Mutating a minibinder against endoribonuclease YbeY

The target is endoribonuclease YbeY from a Tissierellia bacterium: MIEIYYDGLDHLREEEAKALDCALRRTLELEEIDGPGELSVSLVNAEEIQELNSSYRGIDKQTDVLSFPQVASKEELLLENYKVLGDIVINMDMVRCQAEEFGHGVLREMIYLSIHSFYHLLGYDHEDALSKEIMRQKEEEAYGFWEGKNGN

The starting design is a minibinder of 90 residues: GPYSYLTDEEFLEISQEIMRVAFEQAMKFAKGVTPEEREEFLEFLRASLRLIRAMLESLSDSTAPKVRAQLLLARIQLKSLIAEYERMGQ

In silico complex, binder last:
């Protein structure tokens, strides 16, 4: 099994934290990624993510999410006996702002960003129109898979 | 969490010392590592990762943003080392 480690869950209500965990586990299921292995997820504020970008990556900007993969592709990950997927860092200040701007709930925005970051950990990108569309299709499929499985 | 009594400076000092030891050991292994050395290093890295995770869980609203950022960077770097040394055993 893939162990998912969280910090910063005080940004979420308990039901939101359970939904996040469920969404990531459904995405692992959809992608047929079995363990053993690990994934880390951090929920942070704008200042913390900006400091991470500035002090350790040399980019002095906040962003909605940072992804720190440990493999170049899903194919490389599947060859590993112990799968280190990497780190997802979500800016909850921007999640709340985007939820208000787009008229969605915090839950929907957070889950979408977590799935988006998940595919970055697998080596998907959106540098050109083709890769952008492929990644978007994966994200929509995973979101729909989670949503359909929850029966809500 | 279990480390909520630590100050911002203590969080930084502990994480910096963990990473100093980890990178120093990785440099010593640059030309090769025995299976026994690899397993011992992985045990150290995993124990260090558990400590970093517990410290992250122990932060509060009053913790300076740079403290969480540095703990997150340490976590990322420890996981990169774990992935590297796990791969050597494949």
């Amino acid at each position: 099994m893939i162990e998912i480690y969280y910090d910063g869950l005080d940004h979420l209500r308990e039901e939101e934290a359970k939904a996040l965990d469920c969404a990531l586990r459904r995405t692992l299921e959809l992608e047929e990624i079995d363990g053993p292995g690990e994934l880390s997820v951090s929920l942070v504020n704008a200042e913390e993510i900006q400091e991470l970008n500035s002090s350790y990556r040399g980019i002095d900007k906040q962003t909605d999410v940072l992804s720190f993969p440990q493999v170049a592709s899903k194919e490389e990950l599947l060859l590993e006996n112990y799968k280190v997927l990497g780190d997802i860092v979500i800016n909850m200040d921007m999640v709340r702002c985007q939820a208000e701007e787009f008229g969605h709930g915090v839950l929907r925005e957070m889950i979408y960003l977590s799935i988006h970051s998940f595919y970055h950990l697998l080596g998907y990108d959106h540098e050109d129109a083709l890769s952008k569309e492929i990644m978007r299709q994966k994200e929509e499929e995973a979101y729909g898979f989670w949503e359909g499985k929850n029966g809500n | 969490g279990p480390y909520s009594y630590l100050t911002d400076e203590e969080f930084l000092e502990i994480s910096q010392e963990i990473m100093r030891v980890a990178f120093e050991q990785a440099m010593k292994f640059a030309k090769g590592v025995t299976p026994e050395e690899r397993e011992e290093f992985l045990e150290f890295l995993r124990a260090s990762l558990r400590l970093i995770r517990a410290m992250l869980e122990s932060l509060s609203d009053s913790t300076a943003p740079k403290v969480r950022a540095q703990l997150l960077l340490a976590r990322i770097q420890l996981k990169s080392l774990i992935a590297e040394y796990e791969r050597m055993g494949q």

The site on the target spans strands, helices and loops. It is rich in acidic residues, including D7, E38, E48, E51 and D87, with greasier surface at V44, L52, Y56, F68 and V84. The binder lays its third helix across this site, and its second helix reaches the edge near the target's Y5 and E38.

All structures and binding effects here are computed, and only experiments could confirm them. Each variant is compared with the template, meaning the best design so far, which at first is the starting design.

1. Q: The binder's R75, in helix 3, forms salt bridges with the target's D7 and D87, hydrogen-bonds to S42 and rests against S40. Is R75K a neutral change as far as predicted binding goes? A: No, it is predicted to be detrimental. Lysine keeps the links to S42 and D87 but loses D7 and S40, and the binder's R46 and K79 also give up contacts. Arginine's broad guanidinium group can probably span both aspartates in a way that lysine's compact amine cannot. The template keeps R75.

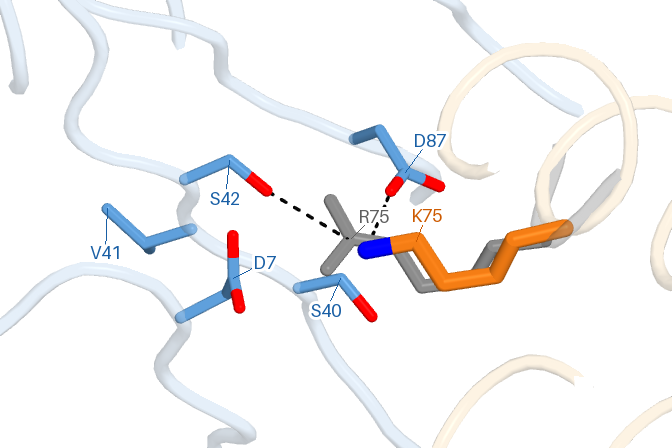
R75K beside the target's D7, S40, S42 and D87, with the old side chain in gray, the new one in orange and target residues in blue. The close-ups each come from a single predicted structure, whose polar contacts are dashed; only those that persist from model to model count as bonds in the text.

2. Q: The binder's Q70, in helix 3, has no lasting contact with the target. Say we engineer Q70L into the binder. Do we expect a gain, a loss, or no real change in binding? A: A predicted loss, so the mutation is dropped. Leucine only grazes the target's S55. The contacts explain little here, though a greasy side chain that finds almost nothing to cover may suit the spot less well than a polar one.

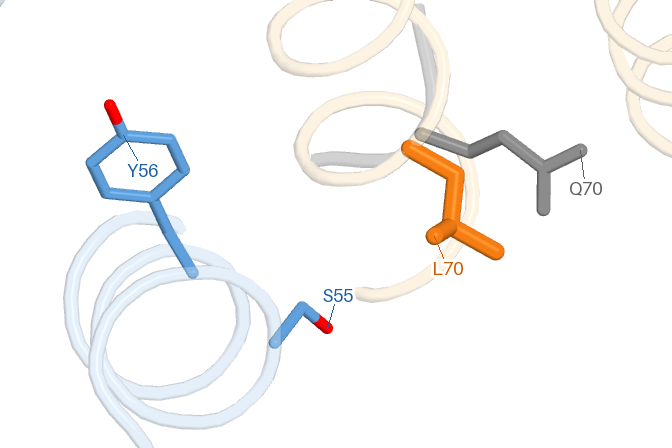
Q70L near the target's S55 and Y56.

3. Q: The binder's A83, late in helix 3, sits against the target's V84. Is modelled binding diminished in the A83Y variant? A: Yes, diminished. Tyrosine keeps V84 and reaches the target's Q70, V71 and E80, and the binder's R68 and R87 gain polar contacts. In helix 2, however, R46 loses the target's E38 and Y82, and R53 loses Y5. The large ring may shift the binder at that helix's expense, so touching more of the target need not mean fitting it better. A83 stays.

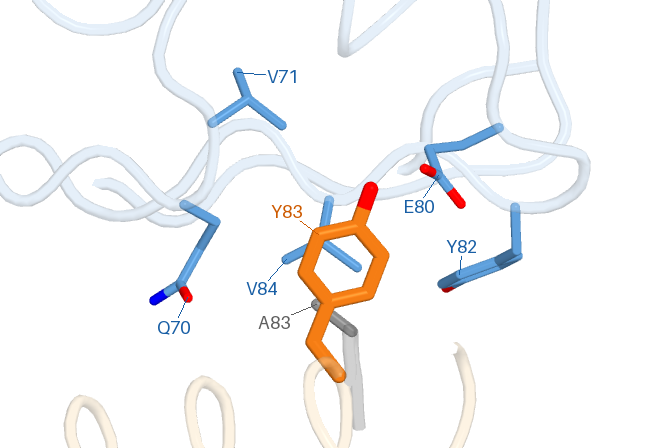
A83Y with the target's Q70, V71, E80, Y82 and V84.

4. Q: The binder's A69, in helix 3, nestles against the target's E51 and L52. Is A69G neutral for computed binding? A: No, it is predicted to be strongly detrimental. Glycine merely brushes the target's E48, E51 and L52. Some contacts form elsewhere, but the binder's R46 lets go of the target's E38 and Y82, and E86 also loses Y82. Removing the methyl group probably leaves a gap, and glycine's flexibility tends to weaken a helix. The template keeps alanine.

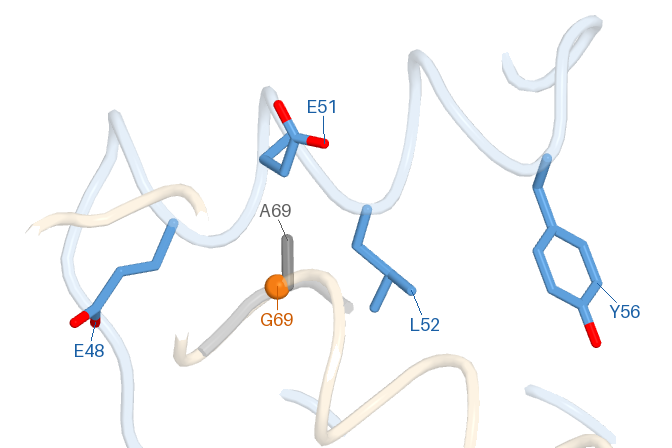
A69G facing the target's E48, E51, L52 and Y56.

5. Q: The binder's R53, in helix 2, lies against the target's Y5 and forms a salt bridge with E38. Suppose we make R53I. Is the prediction a gain, a loss, or no real change? A: A loss. Isoleucine makes no persistent contact with the target, and the binder's R46 and L56 lose theirs too, although R68 gains a hydrogen bond to the target's backbone. A long, positive side chain here seems to tether helix 2, a job for which isoleucine has neither the reach nor the charge. The mutation is set aside.

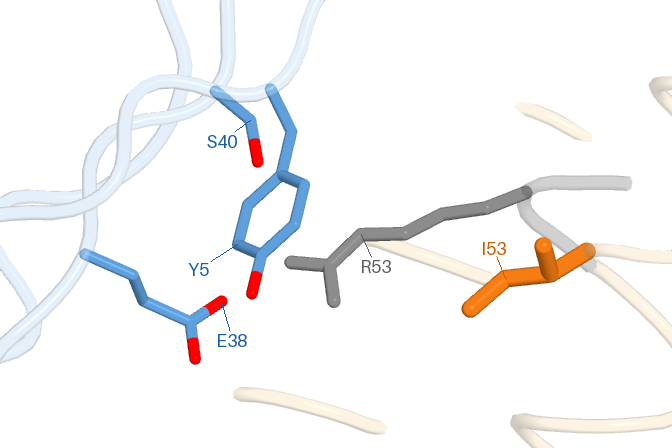
R53I with the target's Y5, E38 and S40.

6. Q: Take the same binder arginine, with its contacts to the target's Y5 and E38. Is binding expected to be diminished in the R53E variant? A: Yes, greatly. The variant cannot be placed on the target with confidence, so no new contacts can be described. Glutamate would bring a negative charge close to the target's E38, and repulsion is a likely reason it fares even worse than isoleucine. R53 remains.

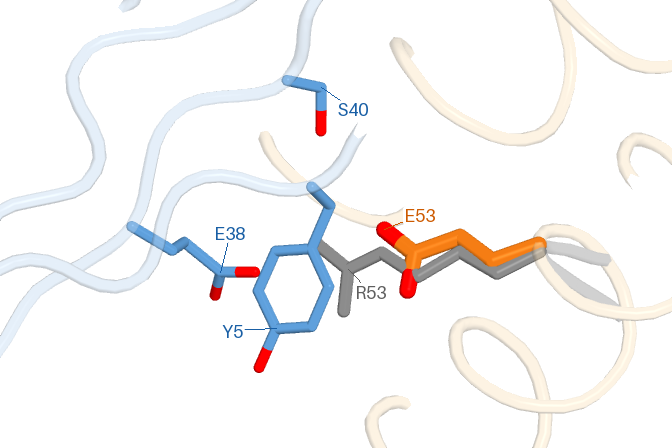
R53E laid onto the template's pose, with the target's Y5, E38 and S40.

7. Q: The binder's R68, early in helix 3, forms salt bridges with the target's D7 and E48 and leans on V44 and E48. Is R68A a neutral change for predicted binding? A: No, it is computed to be detrimental. Alanine still touches E48, but the salt bridges and the V44 contact are gone. The binder's L72 also loses the target's S42, while R53 gains a hydrogen bond to S40. Arginine probably serves twice here, pairing its tip with acids while its stem covers nonpolar surface. The template retains it.

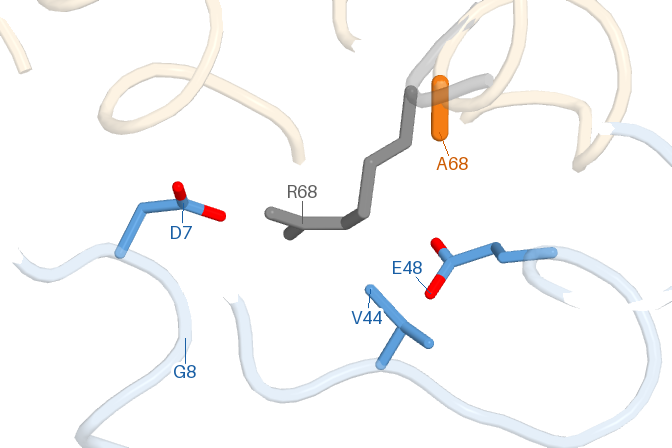
R68A with the target's D7, G8, V44 and E48.

8. Q: The binder's V21, in helix 1, makes no regular contact with the target. Say we introduce V21A. Gain, loss, or no real change in modelled binding? A: A predicted gain. Alanine does not engage the target either, so the contacts offer no explanation. Alanine favors helices more than valine does, and it might steady the binder's fold, but that is conjecture. V21A joins the template.

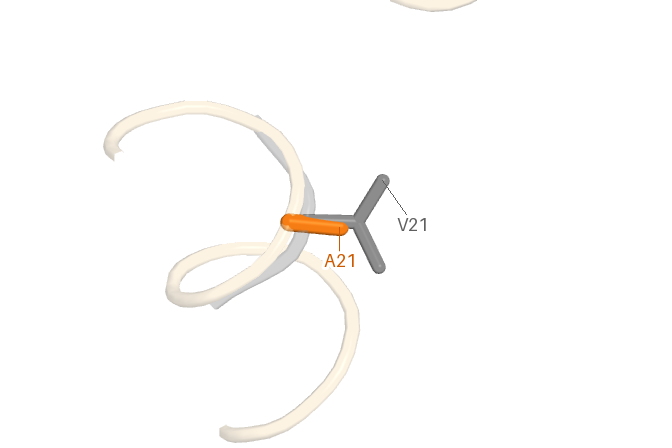
V21A, with no target residue close enough to be drawn.

9. Q: In the template carrying V21A, the binder's R75 still bridges the target's D7 and D87 and contacts S40 and S42. Is predicted binding diminished by R75K in this background? A: Yes, and by a large margin. Lysine again holds only S42 and D87. This time the binder's R68 loses the target's V44, and K79 loses E38 and its hydrogen bond to the G86 backbone. A setback in both backgrounds supports the inference that arginine's shape matters here along with its charge. R75 is kept.

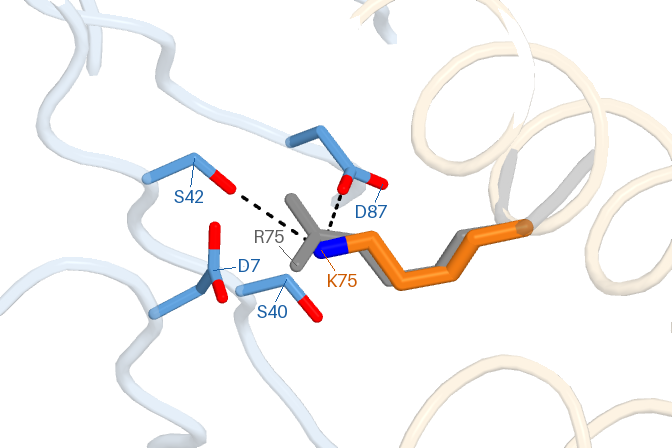
R75K in the V21A background, with the target's D7, S40, S42 and D87.

10. Q: The binder's K79, in helix 3, touches the target's E38, V84 and G86, hydrogen-bonds to S40 and the G86 backbone, and forms a salt bridge with D87. Is K79L neutral as far as computed binding goes? A: No, it is predicted to be beneficial. Leucine gives up the polar links and rests against E38 and V84, while the binder's R53 gains a hydrogen bond to the target's S40. Stripping water from a lysine is costly, and its bonds may not have repaid that cost, especially with the binder's R75 already pairing with D87. Leucine can cover V84 without that penalty. The template becomes V21A/K79L.

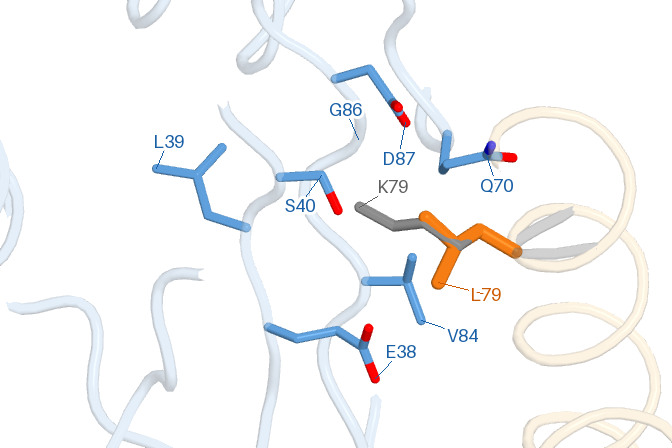
K79L among the target's E38, S40, V84, G86 and D87.

11. Q: The binder's R87, near the end of helix 3, lies along the target's E80 and forms a salt bridge with it. Say we make R87Y. Should we expect a gain, a loss, or no real change? A: No real change in predicted binding. Tyrosine stays against E80 without the charge pairing. This salt bridge lies at the rim, where water probably weakens it enough for a ring's contact to substitute. The mutation is not carried forward.

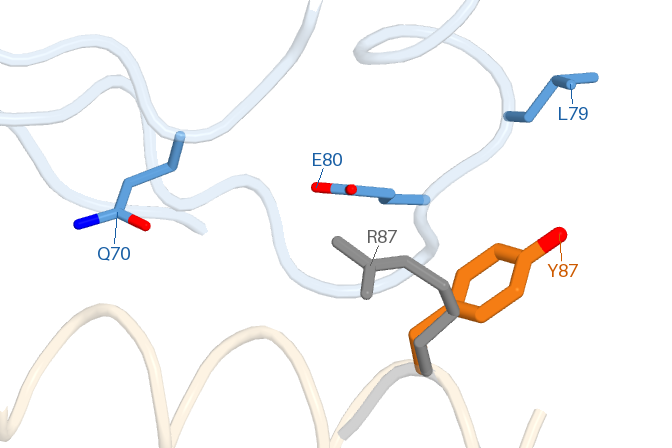
R87Y near the target's Q70, L79 and E80.

12. Q: Return to the binder's A69, seated against the target's E51 and L52. Is modelled binding diminished in the A69L variant? A: Yes, diminished. Leucine touches the same residues, and the binder's L73 now reaches L52, but K66 loses the target's E51 and L72 loses L52. The extra bulk appears to displace its neighbors. Taken with the glycine result, this suggests a space about the size of a methyl group, and A69 stays.

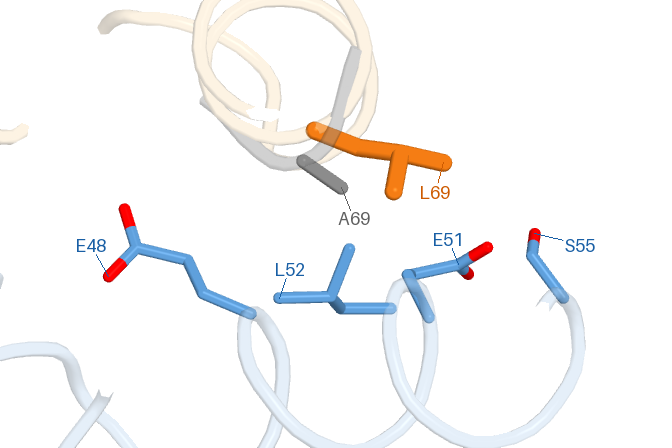
A69L facing the target's E48, E51, L52 and S55.

13. Q: The binder's L72, in the middle of helix 3, fits against the target's S42 and L52. Is L72Y a neutral change for expected binding? A: No, it is predicted to be detrimental. Tyrosine keeps those contacts, reaches V44 and hydrogen-bonds to D7. Meanwhile the binder's L56 loses D7 and R68 loses V44. The ring seems to take over surface that its neighbors were already using, probably crowding them. The template keeps leucine.

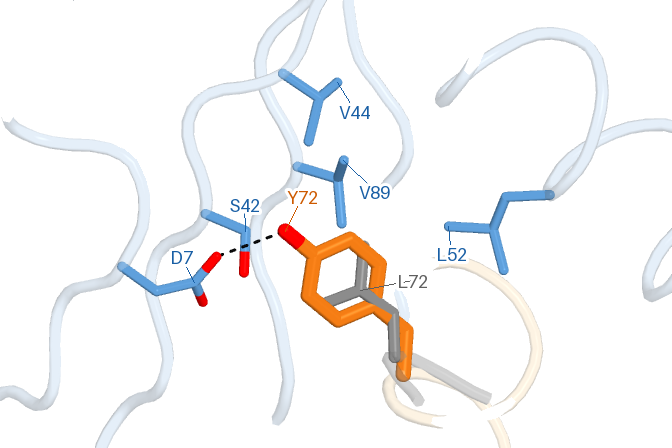
L72Y with the target's D7, S42, V44, L52 and V89.

14. Q: The binder's L73, in helix 3, rests on the target's Y56. Suppose we engineer in L73Y. Gain, loss, or no real change in computed binding? A: No real change. Tyrosine meets Y56 as leucine does and finds no further partner. There appears to be room for a ring here but no reward for it, so the template is unchanged.

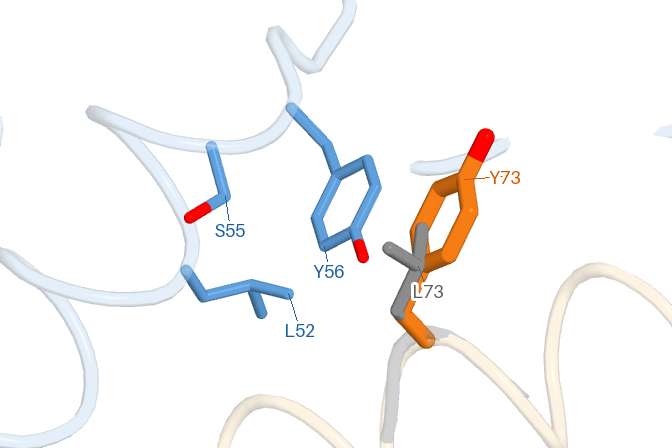
L73Y near the target's L52, S55 and Y56.

15. Q: Consider the binder's L72 again, against the target's S42 and L52. Is predicted binding diminished in the L72I variant? A: No, it is undiminished, and no better either. Isoleucine preserves the same contacts. Alongside the tyrosine result, this suggests that size and greasiness matter more here than where the side chain branches. L72 stays in the template.

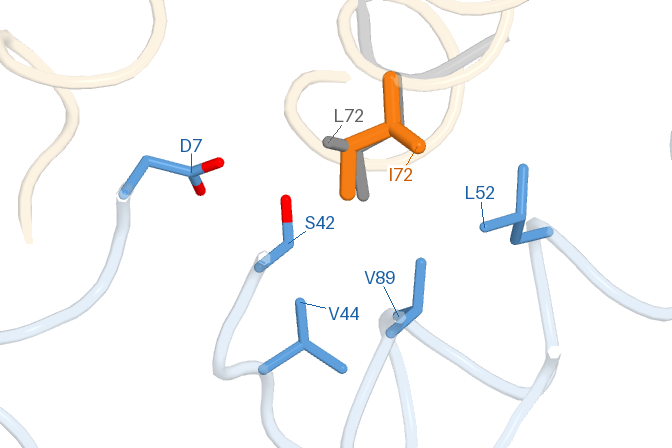
L72I with the target's D7, S42, V44, L52 and V89.

16. Q: The binder's I76, in helix 3, contacts the target's F68 and D87, and a backbone hydrogen bond links it to the target's Q70. Is I76F neutral as far as modelled binding goes? A: Yes, about neutral. Phenylalanine keeps F68 and the hydrogen bond, and now lies against the target's Y56 and Q70. It loses D87, however, and the binder's L73 loses Y56. The gains and losses plausibly cancel, and the mutation is not adopted.

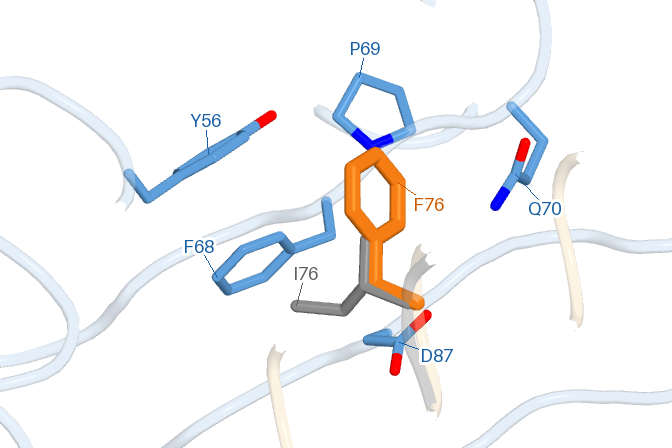
I76F with the target's Y56, F68, Q70 and D87.

The best design overall is V21A/K79L, which is predicted to bind far better than the starting design and has a confidently modelled interface: GPYSYLTDEEFLEISQEIMRAAFEQAMKFAKGVTPEEREEFLEFLRASLRLIRAMLESLSDSTAPKVRAQLLLARIQLLSLIAEYERMGQ

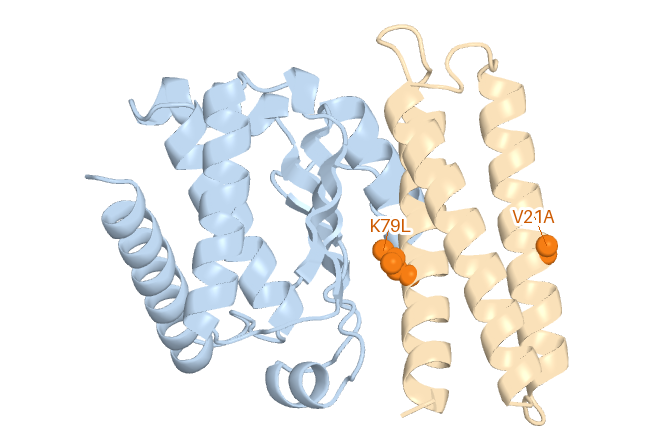
The final complex, with the target in pale blue, the binder in pale orange and the side chains that differ from the start as orange spheres.

What does this target want from a binder? The predictions favor arginines facing its acids: binder R75 between the target's D7 and D87, R68 between D7 and E48, and R53 beside E38 and Y5. They disfavor lysine at 75, alanine at 68, and isoleucine or especially glutamate at 53. Yet not every salt bridge is needed, since leucine is preferred to lysine at binder position 79, next to the target's V84, and position 87 tolerates tyrosine.

Among the binder's nonpolar positions, the predictions favor a close match in size: alanine at 69 and 83, and leucine or isoleucine at 72. Positions 73 and 76 accept aromatic rings without benefit. Outside the main contacts, alanine is preferred to valine at 21 and glutamine to leucine at 70. The changes to avoid are glycine at 69 and added bulk at 69, 72 or 83, where a larger side chain costs contacts that other binder residues already make.